# Designing a minibinder against a Xanthomonadales N-acetyltransferase

The target is an N-acetyltransferase from Xanthomonadales.

Target sequence: MHTVDLFPHTFAGLRLRALRLDDLDAFHAYRRDPAVARFQGWPPMDRPACEAFLREQAGHDALVPDGWRQLAIARAADDVLIGDVGLWLSADATQIEFGLSITPGAQGQGHGTACVRGLLARLACIPSLREIQAASDLRNLPCLALLQRAGMTPSHRREDEYKGEWCVEQVFVTRLDPHRPALADPTPSD

Starting binder sequence: MKKLFLKKFFKAIYRAYYNGEISFSEARDILEEAKKNADPEDREEFHEYIHKFNRSFALSFVD

Backbone model:
Amino acid sequence: MHTVDLFPHTFAGLRLRALRLDDLDAFHAYRRDPAVARFQGWPPMDRPACEAFLREQAGHDALVPDGWRQLAIARAADDVLIGDVGLWLSADATQIEFGLSITPGAQGQGHGTACVRGLLARLACIPSLREIQAASDLRNLPCLALLQRAGMTPSHRREDEYKGEWCVEQVFVTRLDPHRPALADPTPSD
Amino acid sequence: MKKLFLKKFFKAIYRAYYNGEISFSEARDILEEAKKNADPEDREEFHEYIHKFNRSFALSFVD
């Protein structure tokens, strides 16, 4: 499986990289915010919870077969964390599911769209990968629009309870050609 | 029904998590330990729920 060298990856003024303990202030700043958590499955986090999570995740950027990996979304210019992305890789490495959060101060600047586009392009370097999925609460209209702008196609809806509330999510998908050319490093030129 | 009991267990762990009684890592570790000790016929149900539980932490989009 060729997933161990995907990250760090720099593109479009952003860097996807391993989380670090010194991300704590920036990470806590948005993870504590109830407005950011509004359409998420996680509750606002206090600082000790953020620190414990970062200690667990710090320094790890390899995707986990049948598991989740959380990465930093950082500005390329100063390496300051502006969000995070979670990636689940299926056991056979044919499917990925992802989600991301952007700190409020960095929203509305195209970072989410740029991140998803660059992420999709980078994940396509995994030869076995056939499908990438993301989902968003149906009420999160900006996120639904973002996923469509990034080139993902609506597929189906799923329902579940998050934090005591019944929620409906729109699932988006990108399917990858099993015969696509194998590129050594399809890093897009900026 | 055994599936009903499992669903109630899963909901209790998730509720403890989002009410701040246990951390994300603590909830995940409880679920993984319970899966390790589960009868073989129940392990797929645990696997599916743990995936969904982890997804709840990884999501979602604001731009």

All structures and changes in binding described here are computed predictions, not laboratory measurements.

## Helix 1, helix 3 and the tail

The first variant combines K11R+Y18F+A58G, and predicted affinity falls. In the starting binder, Lys11 in helix 1 forms a salt bridge with target Glu161, Tyr18 hydrogen-bonds to the backbone of target Gly164, and Ala58 in helix 3 rests against target Trp68 and Gly86. Losing the tyrosine hydroxyl or the alanine methyl could matter, but the variant has no reliable modelled placement in which to check. The starting design stays.

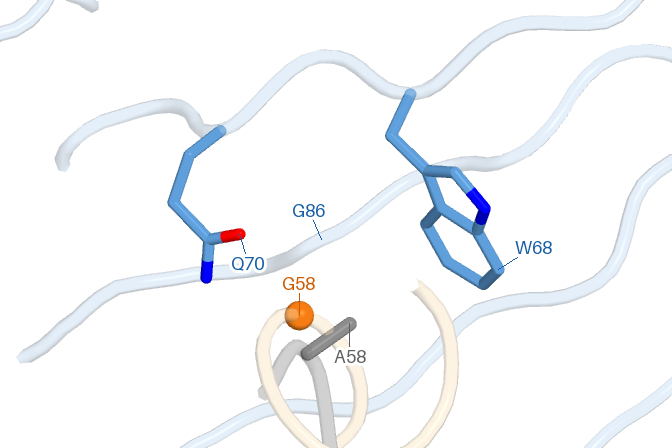
Binder swap A58G, with the old side chain in gray, the new residue in orange, and target Trp68, Gln70 and Gly86 in blue. The close-ups each come from a single predicted structure, whose polar contacts are dashed; the text follows the consensus of the predictions, so the two can differ.

With K11S+Y18I+K52R, predicted affinity is essentially unchanged. Ser11 gives up the salt bridge to target Glu161. Ile18 still lies against target Pro43 and Lys163, without tyrosine's hydrogen bond, and Arg52 in helix 3 preserves the charge pairing with target Asp160. The lost polar contacts appear dispensable in this combination, and the starting design is kept.

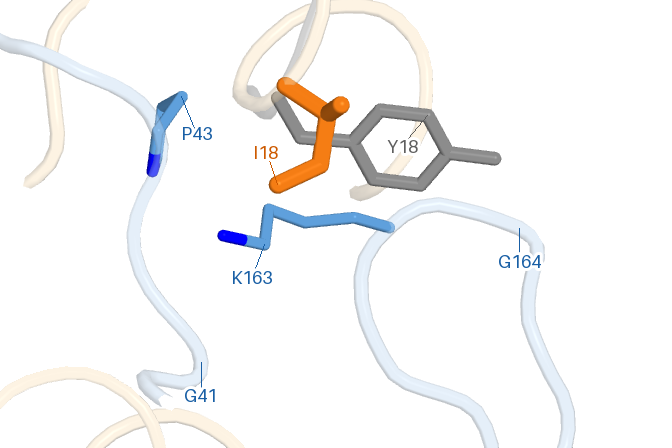
Binder swap Y18I beside target Pro43, Lys163 and Gly164.

The variant Y18K+K52D+F61G is less likely to bind, by the model. Phe61, in the binder's C-terminal tail, had occupied a largely hydrophobic pocket that includes target Phe98, Leu100, Cys143 and Leu147. Glycine cannot fill that space, and Asp52 would face the like charge of target Asp160. Both explanations are inferences, since the model cannot place this variant with confidence.

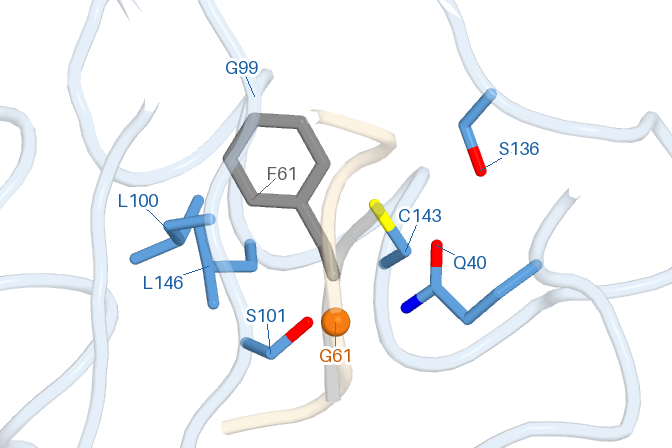
Binder swap F61G among target Leu100, Cys143 and Leu146.

The calculation disfavors Y18R+S60G+F61N. In the starting tail, Ser60 and Phe61 pair their backbones with target Ser101 and Leu100. Glycine may loosen this stretch, asparagine is a polar substitute in a greasy pocket, and Arg18 brings positive charge toward target Lys163. No dependable complex emerges to separate these possibilities.

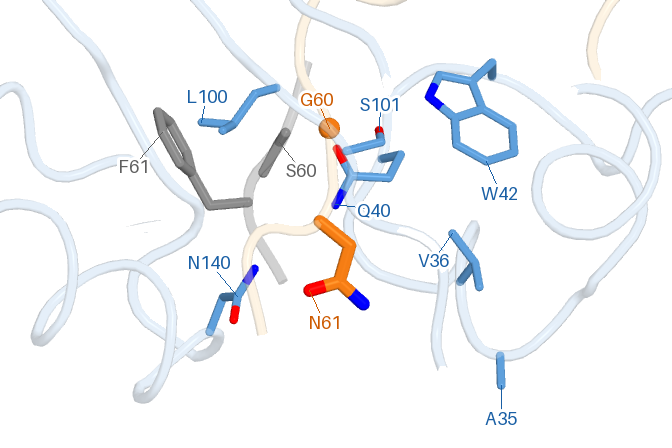
Binder swaps S60G+F61N near target Gln40, Leu100, Ser101 and Asn140.

## Helix 2 and the tail

With the single swap S25L, predicted affinity rises sharply. Ser25, in binder helix 2, only grazed target Glu56, whereas leucine reaches across Ala52, Phe53 and Glu56 on a target helix. Covering this patch with a larger nonpolar side chain probably explains the gain. Elsewhere, binder Phe57 meets target Trp42 and binder Leu59 meets target Gly86 and Leu87, although binder Tyr18 and Arg55 lose some contacts. This variant becomes the best design so far.

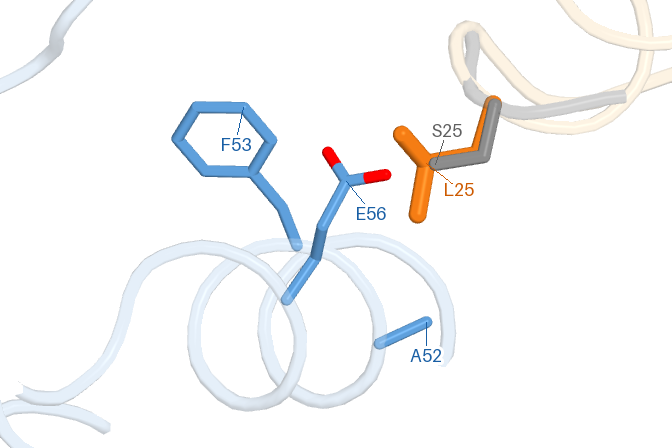
Binder swap S25L facing target Ala52, Phe53 and Glu56.

Adding Y14F+K52D+S60G makes predicted affinity fall steeply. Tyr14 had leaned on target Tyr162 and Lys163 and hydrogen-bonded to the target backbone, but Phe14 holds no lasting contact. Asp52 turns the attraction to target Asp160 into a likely repulsion. Gly60 still makes backbone hydrogen bonds, yet loses serine's bond to target Ser101. Any of these could contribute, and none of the swaps is kept.

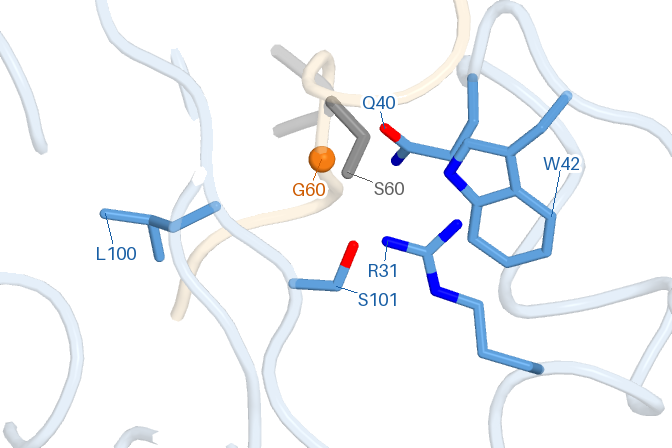
Binder swap S60G near target Gln40, Trp42, Leu100 and Ser101.

The variant F24Y+L25M+F61M is more likely to bind, by the model, than the S25L design. Tyr24 stays against target Phe53, and Met25 covers the same patch as leucine. Met61 remains in the pocket by target Leu100, Cys143 and Leu147, exchanging target Phe98 and Ala134 for Ser136. Flexible methionine may fit more comfortably, but the contacts do not clearly explain the gain or single out a swap. All three are carried forward in the best design so far.

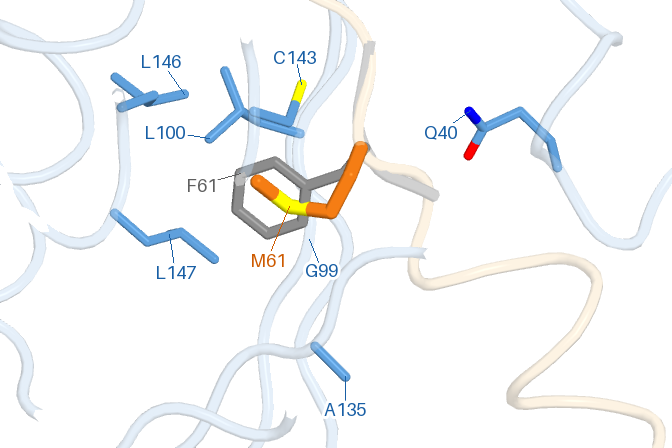
Binder swap F61M among target Leu100, Cys143 and Leu147.

The combination M25L+R28F+L59I is strongly disfavored by the calculation. Leucine keeps the contacts at position 25, where it served well earlier, so suspicion goes to the other swaps. Phe28 loses arginine's salt bridge to target Glu56 and finds no stable replacement. In the tail, Leu59 had nestled against target strand residues Trp68, Gly86, Leu87, Glu97 and Phe98. Isoleucine, which branches closer to the backbone, lies against target Gln40 instead.

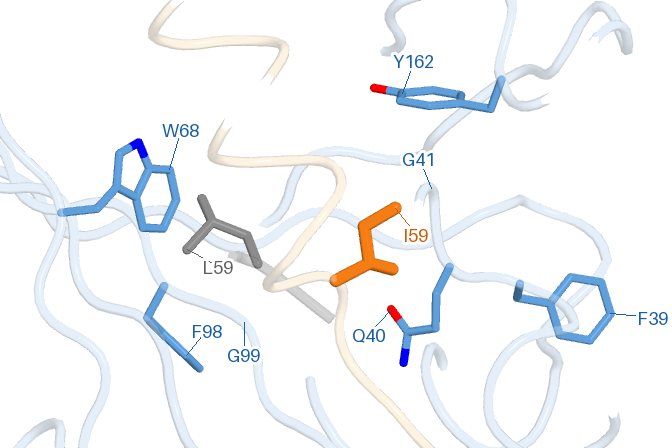
Binder swap L59I with target Gln40, Trp68 and Phe98.

## Where helix 3 meets the tail

On its own, F57Q brings a large fall in predicted affinity. Phe57, near the end of binder helix 3, sits among target Trp42, Met45 and Phe53, while glutamine only brushes this region. Neighboring Ala58 also loses its backbone hydrogen bond to target Gln70. A site lined with rings and a methionine seems to need a substantial hydrophobic partner, which a polar amide cannot supply.

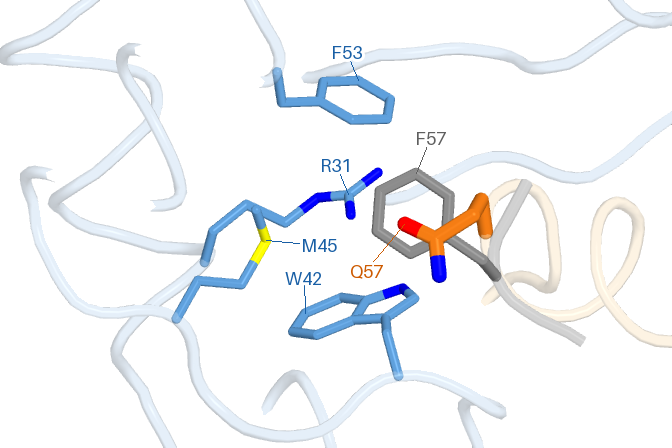
Binder swap F57Q among target Arg31, Trp42, Met45 and Phe53.

By the model, the L59S variant is far less likely to bind. Serine leaves the target strand surface around Trp68 and Phe98, touching target Gln40 and pairing its backbone with target Leu100. That new hydrogen bond apparently cannot repay the loss of leucine's nonpolar packing. Since Ile59 left the same surface, shape may matter here along with hydrophobicity.

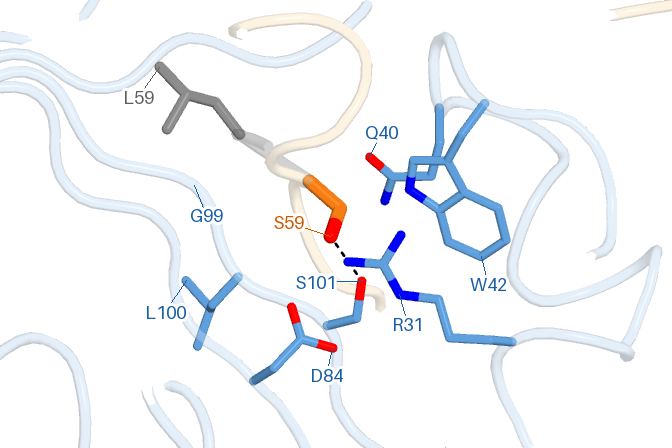
Binder swap L59S near target Gln40, Gly99 and Leu100.

For N54Y+S60G+M61G, predicted affinity falls a long way. Tyr54 lies against target Trp68, as asparagine did. Gly60 loses the hydrogen bonds to target Trp42 and Ser101, Gly61 leaves the methionine pocket nearly empty, and the binder shifts on the target. The stripped tail is the likelier cause, though the swaps are not tested separately.

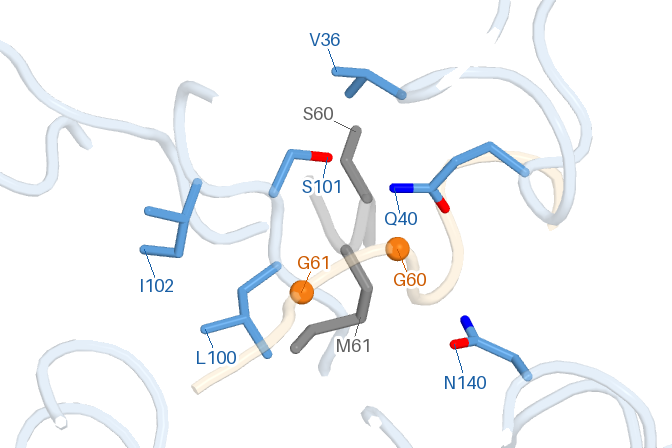
Binder swaps S60G+M61G near target Gln40, Leu100 and Ser101, with the old binder overlaid on the new pose.

The calculation heavily disfavors N54F+S60G+V62G. Phe54 maintains the contact with target Trp68, but both glycines make only glancing contact. Val62 had fitted against target Val36, Gln40 and Ser101 while pairing its backbone with target Leu100 and Ile102, much like an added strand. Glycine's flexibility plausibly makes that extended arrangement harder to hold.

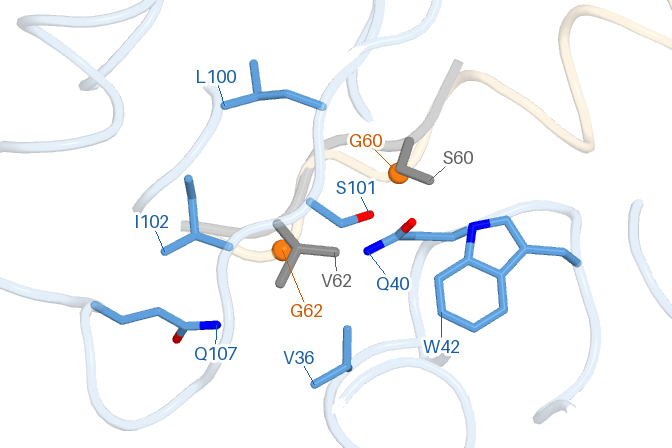
Binder swaps S60G+V62G alongside target Val36, Leu100, Ser101 and Ile102.

## Contacts around target Gly41 and Tyr162

The variant Y18P+R28H+N54V is much less likely to bind, by the model. It alters each binder helix: Tyr18 had touched target Lys163 and Gly164, Arg28 had paired with target Glu56, and Asn54 had met target Trp68. Proline can disrupt a helix, histidine is mostly uncharged, and valine is a poor helix former. With no trustworthy modelled complex, these remain chemical guesses.

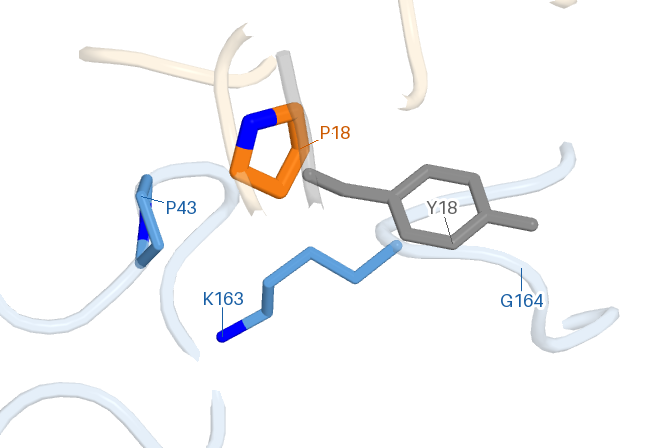
Binder swap Y18P beside target Pro43, Lys163 and Gly164.

With S56A alone, predicted affinity falls sharply. Alanine in helix 3 still touches target Gly41 and Tyr162, but the backbone hydrogen bond to Gly41 disappears, and binder Leu59 parts from target Gly86 and Leu87. Alanine has the same backbone groups as serine, so the effect is probably indirect. The hydroxyl may help set the geometry leading into the tail.

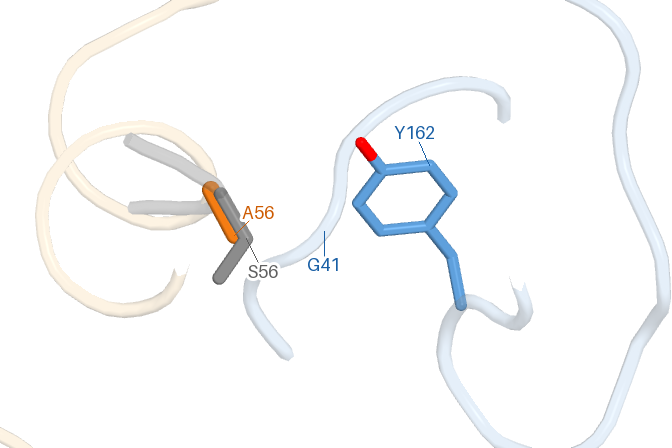
Binder swap S56A with target Gly41 and Tyr162.

The swaps Y14Q+Y17M+R55D are strongly disfavored by the calculation. They remove helix 1 rings that had covered target Tyr162 and Lys163 (Tyr14) and target Trp42 and Pro43 (Tyr17). Arg55 had rested on target Trp68, close to the like charge of target Arg158. Aspartate might relieve that repulsion, but it is shorter, and target Glu97 is also nearby. The variant's placement is too uncertain to assign a cause.

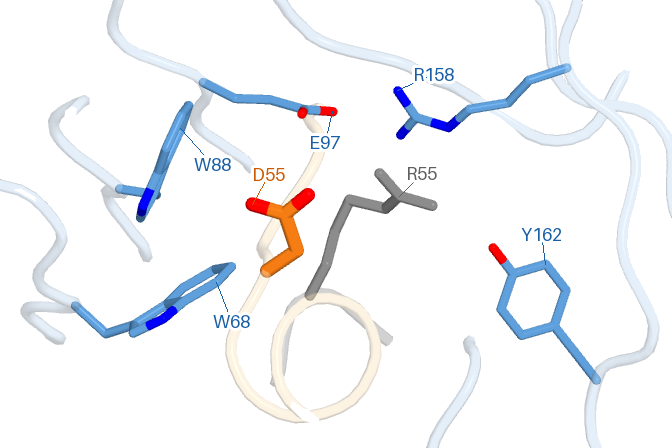
Binder swap R55D near target Trp68, Glu97 and Arg158, with the variant overlaid on the earlier design's pose.

Made alone, V62G leaves the binder far less likely to bind, by the model. Glycine loses valine's side-chain packing and its backbone pairing with target Leu100 and Ile102. The effect spreads, as binder Leu59 leaves target Trp68 and Gly86, and binder Phe57 leaves target Trp42. Valine, which favors extended backbones, may therefore hold much of the tail in register.

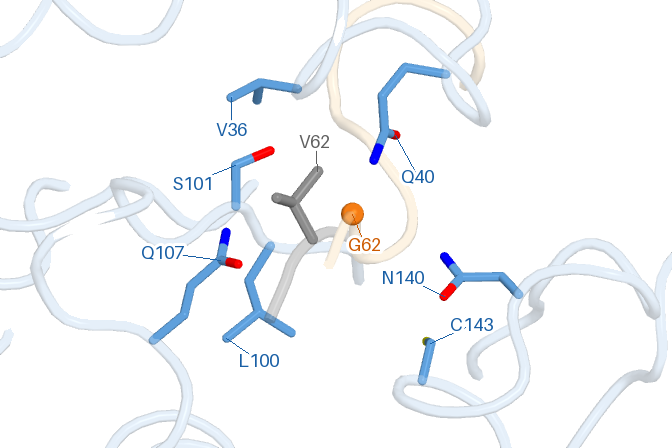
Binder swap V62G near target Val36, Gln40, Leu100 and Ser101.

Predicted affinity falls steeply for Y24R+R55L+S56N. Arg24 keeps target Phe53 and adds a salt bridge to target Glu56, while Leu55 reaches target Glu97, Phe98 and Gly99. Asn56 trades target Gly41 and Tyr162 for Gln40 and Trp42. These contacts belong to a different binding arrangement, so they cannot be read as additions to the old interface. Asparagine may be too large for serine's place, but its effect is not isolated.

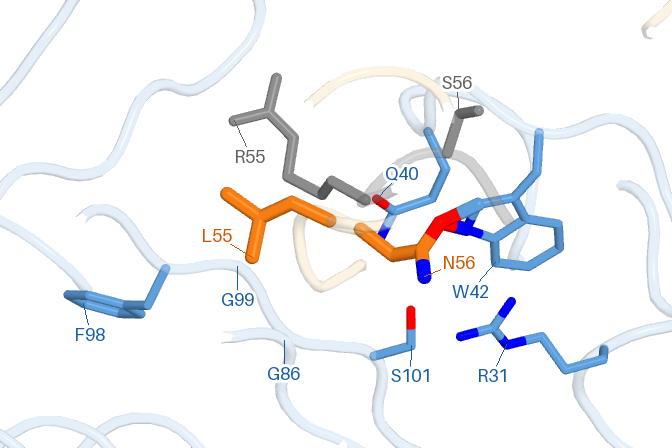
Binder swaps R55L+S56N near target Gln40, Trp42 and Phe98, with the old binder overlaid on the new pose.

The swap Y17W is heavily disfavored by the calculation. Tryptophan meets target Trp42 and Pro43 just as tyrosine does, so its own contacts do not explain the result. Binder Phe57, however, loses target Trp42, and binder Leu59 loses target Leu87. The larger ring may disturb how the rest of the binder settles.

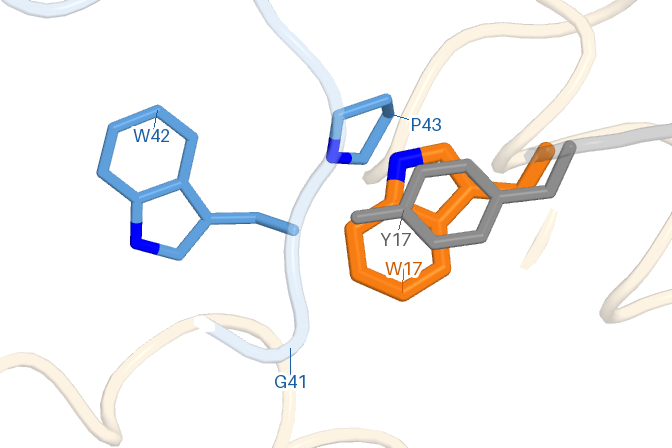
Binder swap Y17W beside target Gly41, Trp42 and Pro43.

## The whole interface

The best design overall carries F24Y+S25M+F61M relative to the start, and its predicted affinity is far higher, with a confidently modelled interface.

Final binder sequence: MKKLFLKKFFKAIYRAYYNGEISYMEARDILEEAKKNADPEDREEFHEYIHKFNRSFALSMVD

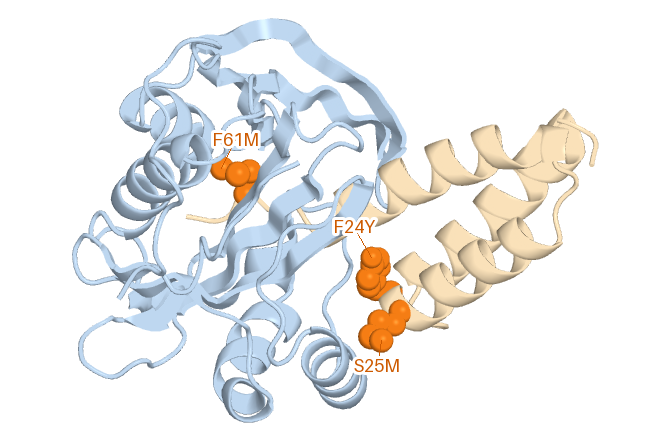
The final complex, with the target in pale blue, the binder in pale orange, and side chains that differ from the start as orange spheres.

The predictions favor a sizeable nonpolar side chain, leucine or methionine, at binder position 25, covering target Ala52, Phe53 and Glu56. They also favor a closely fitted stretch from helix 3 into the tail. Single swaps support binder Ser56 beside target Gly41, aromatic Phe57 in its hydrophobic site, Leu59 on the target strands, and Val62 for strand-like pairing.

Evidence from combined swaps is less direct. It points to methionine or phenylalanine at binder position 61, serine at 60, tyrosine at 14, and positive charges at 28 and 52 opposite target Glu56 and Asp160. Binder positions 11 and 18 tolerate at least some change.

The calculations argue against glycine in the tail, polar residues in the hydrophobic sites, an acid facing target Asp160, and tryptophan in place of binder Tyr17. Overall, they favor adding nonpolar coverage on helix 2 while preserving the tail's side-chain fit and backbone hydrogen bonds.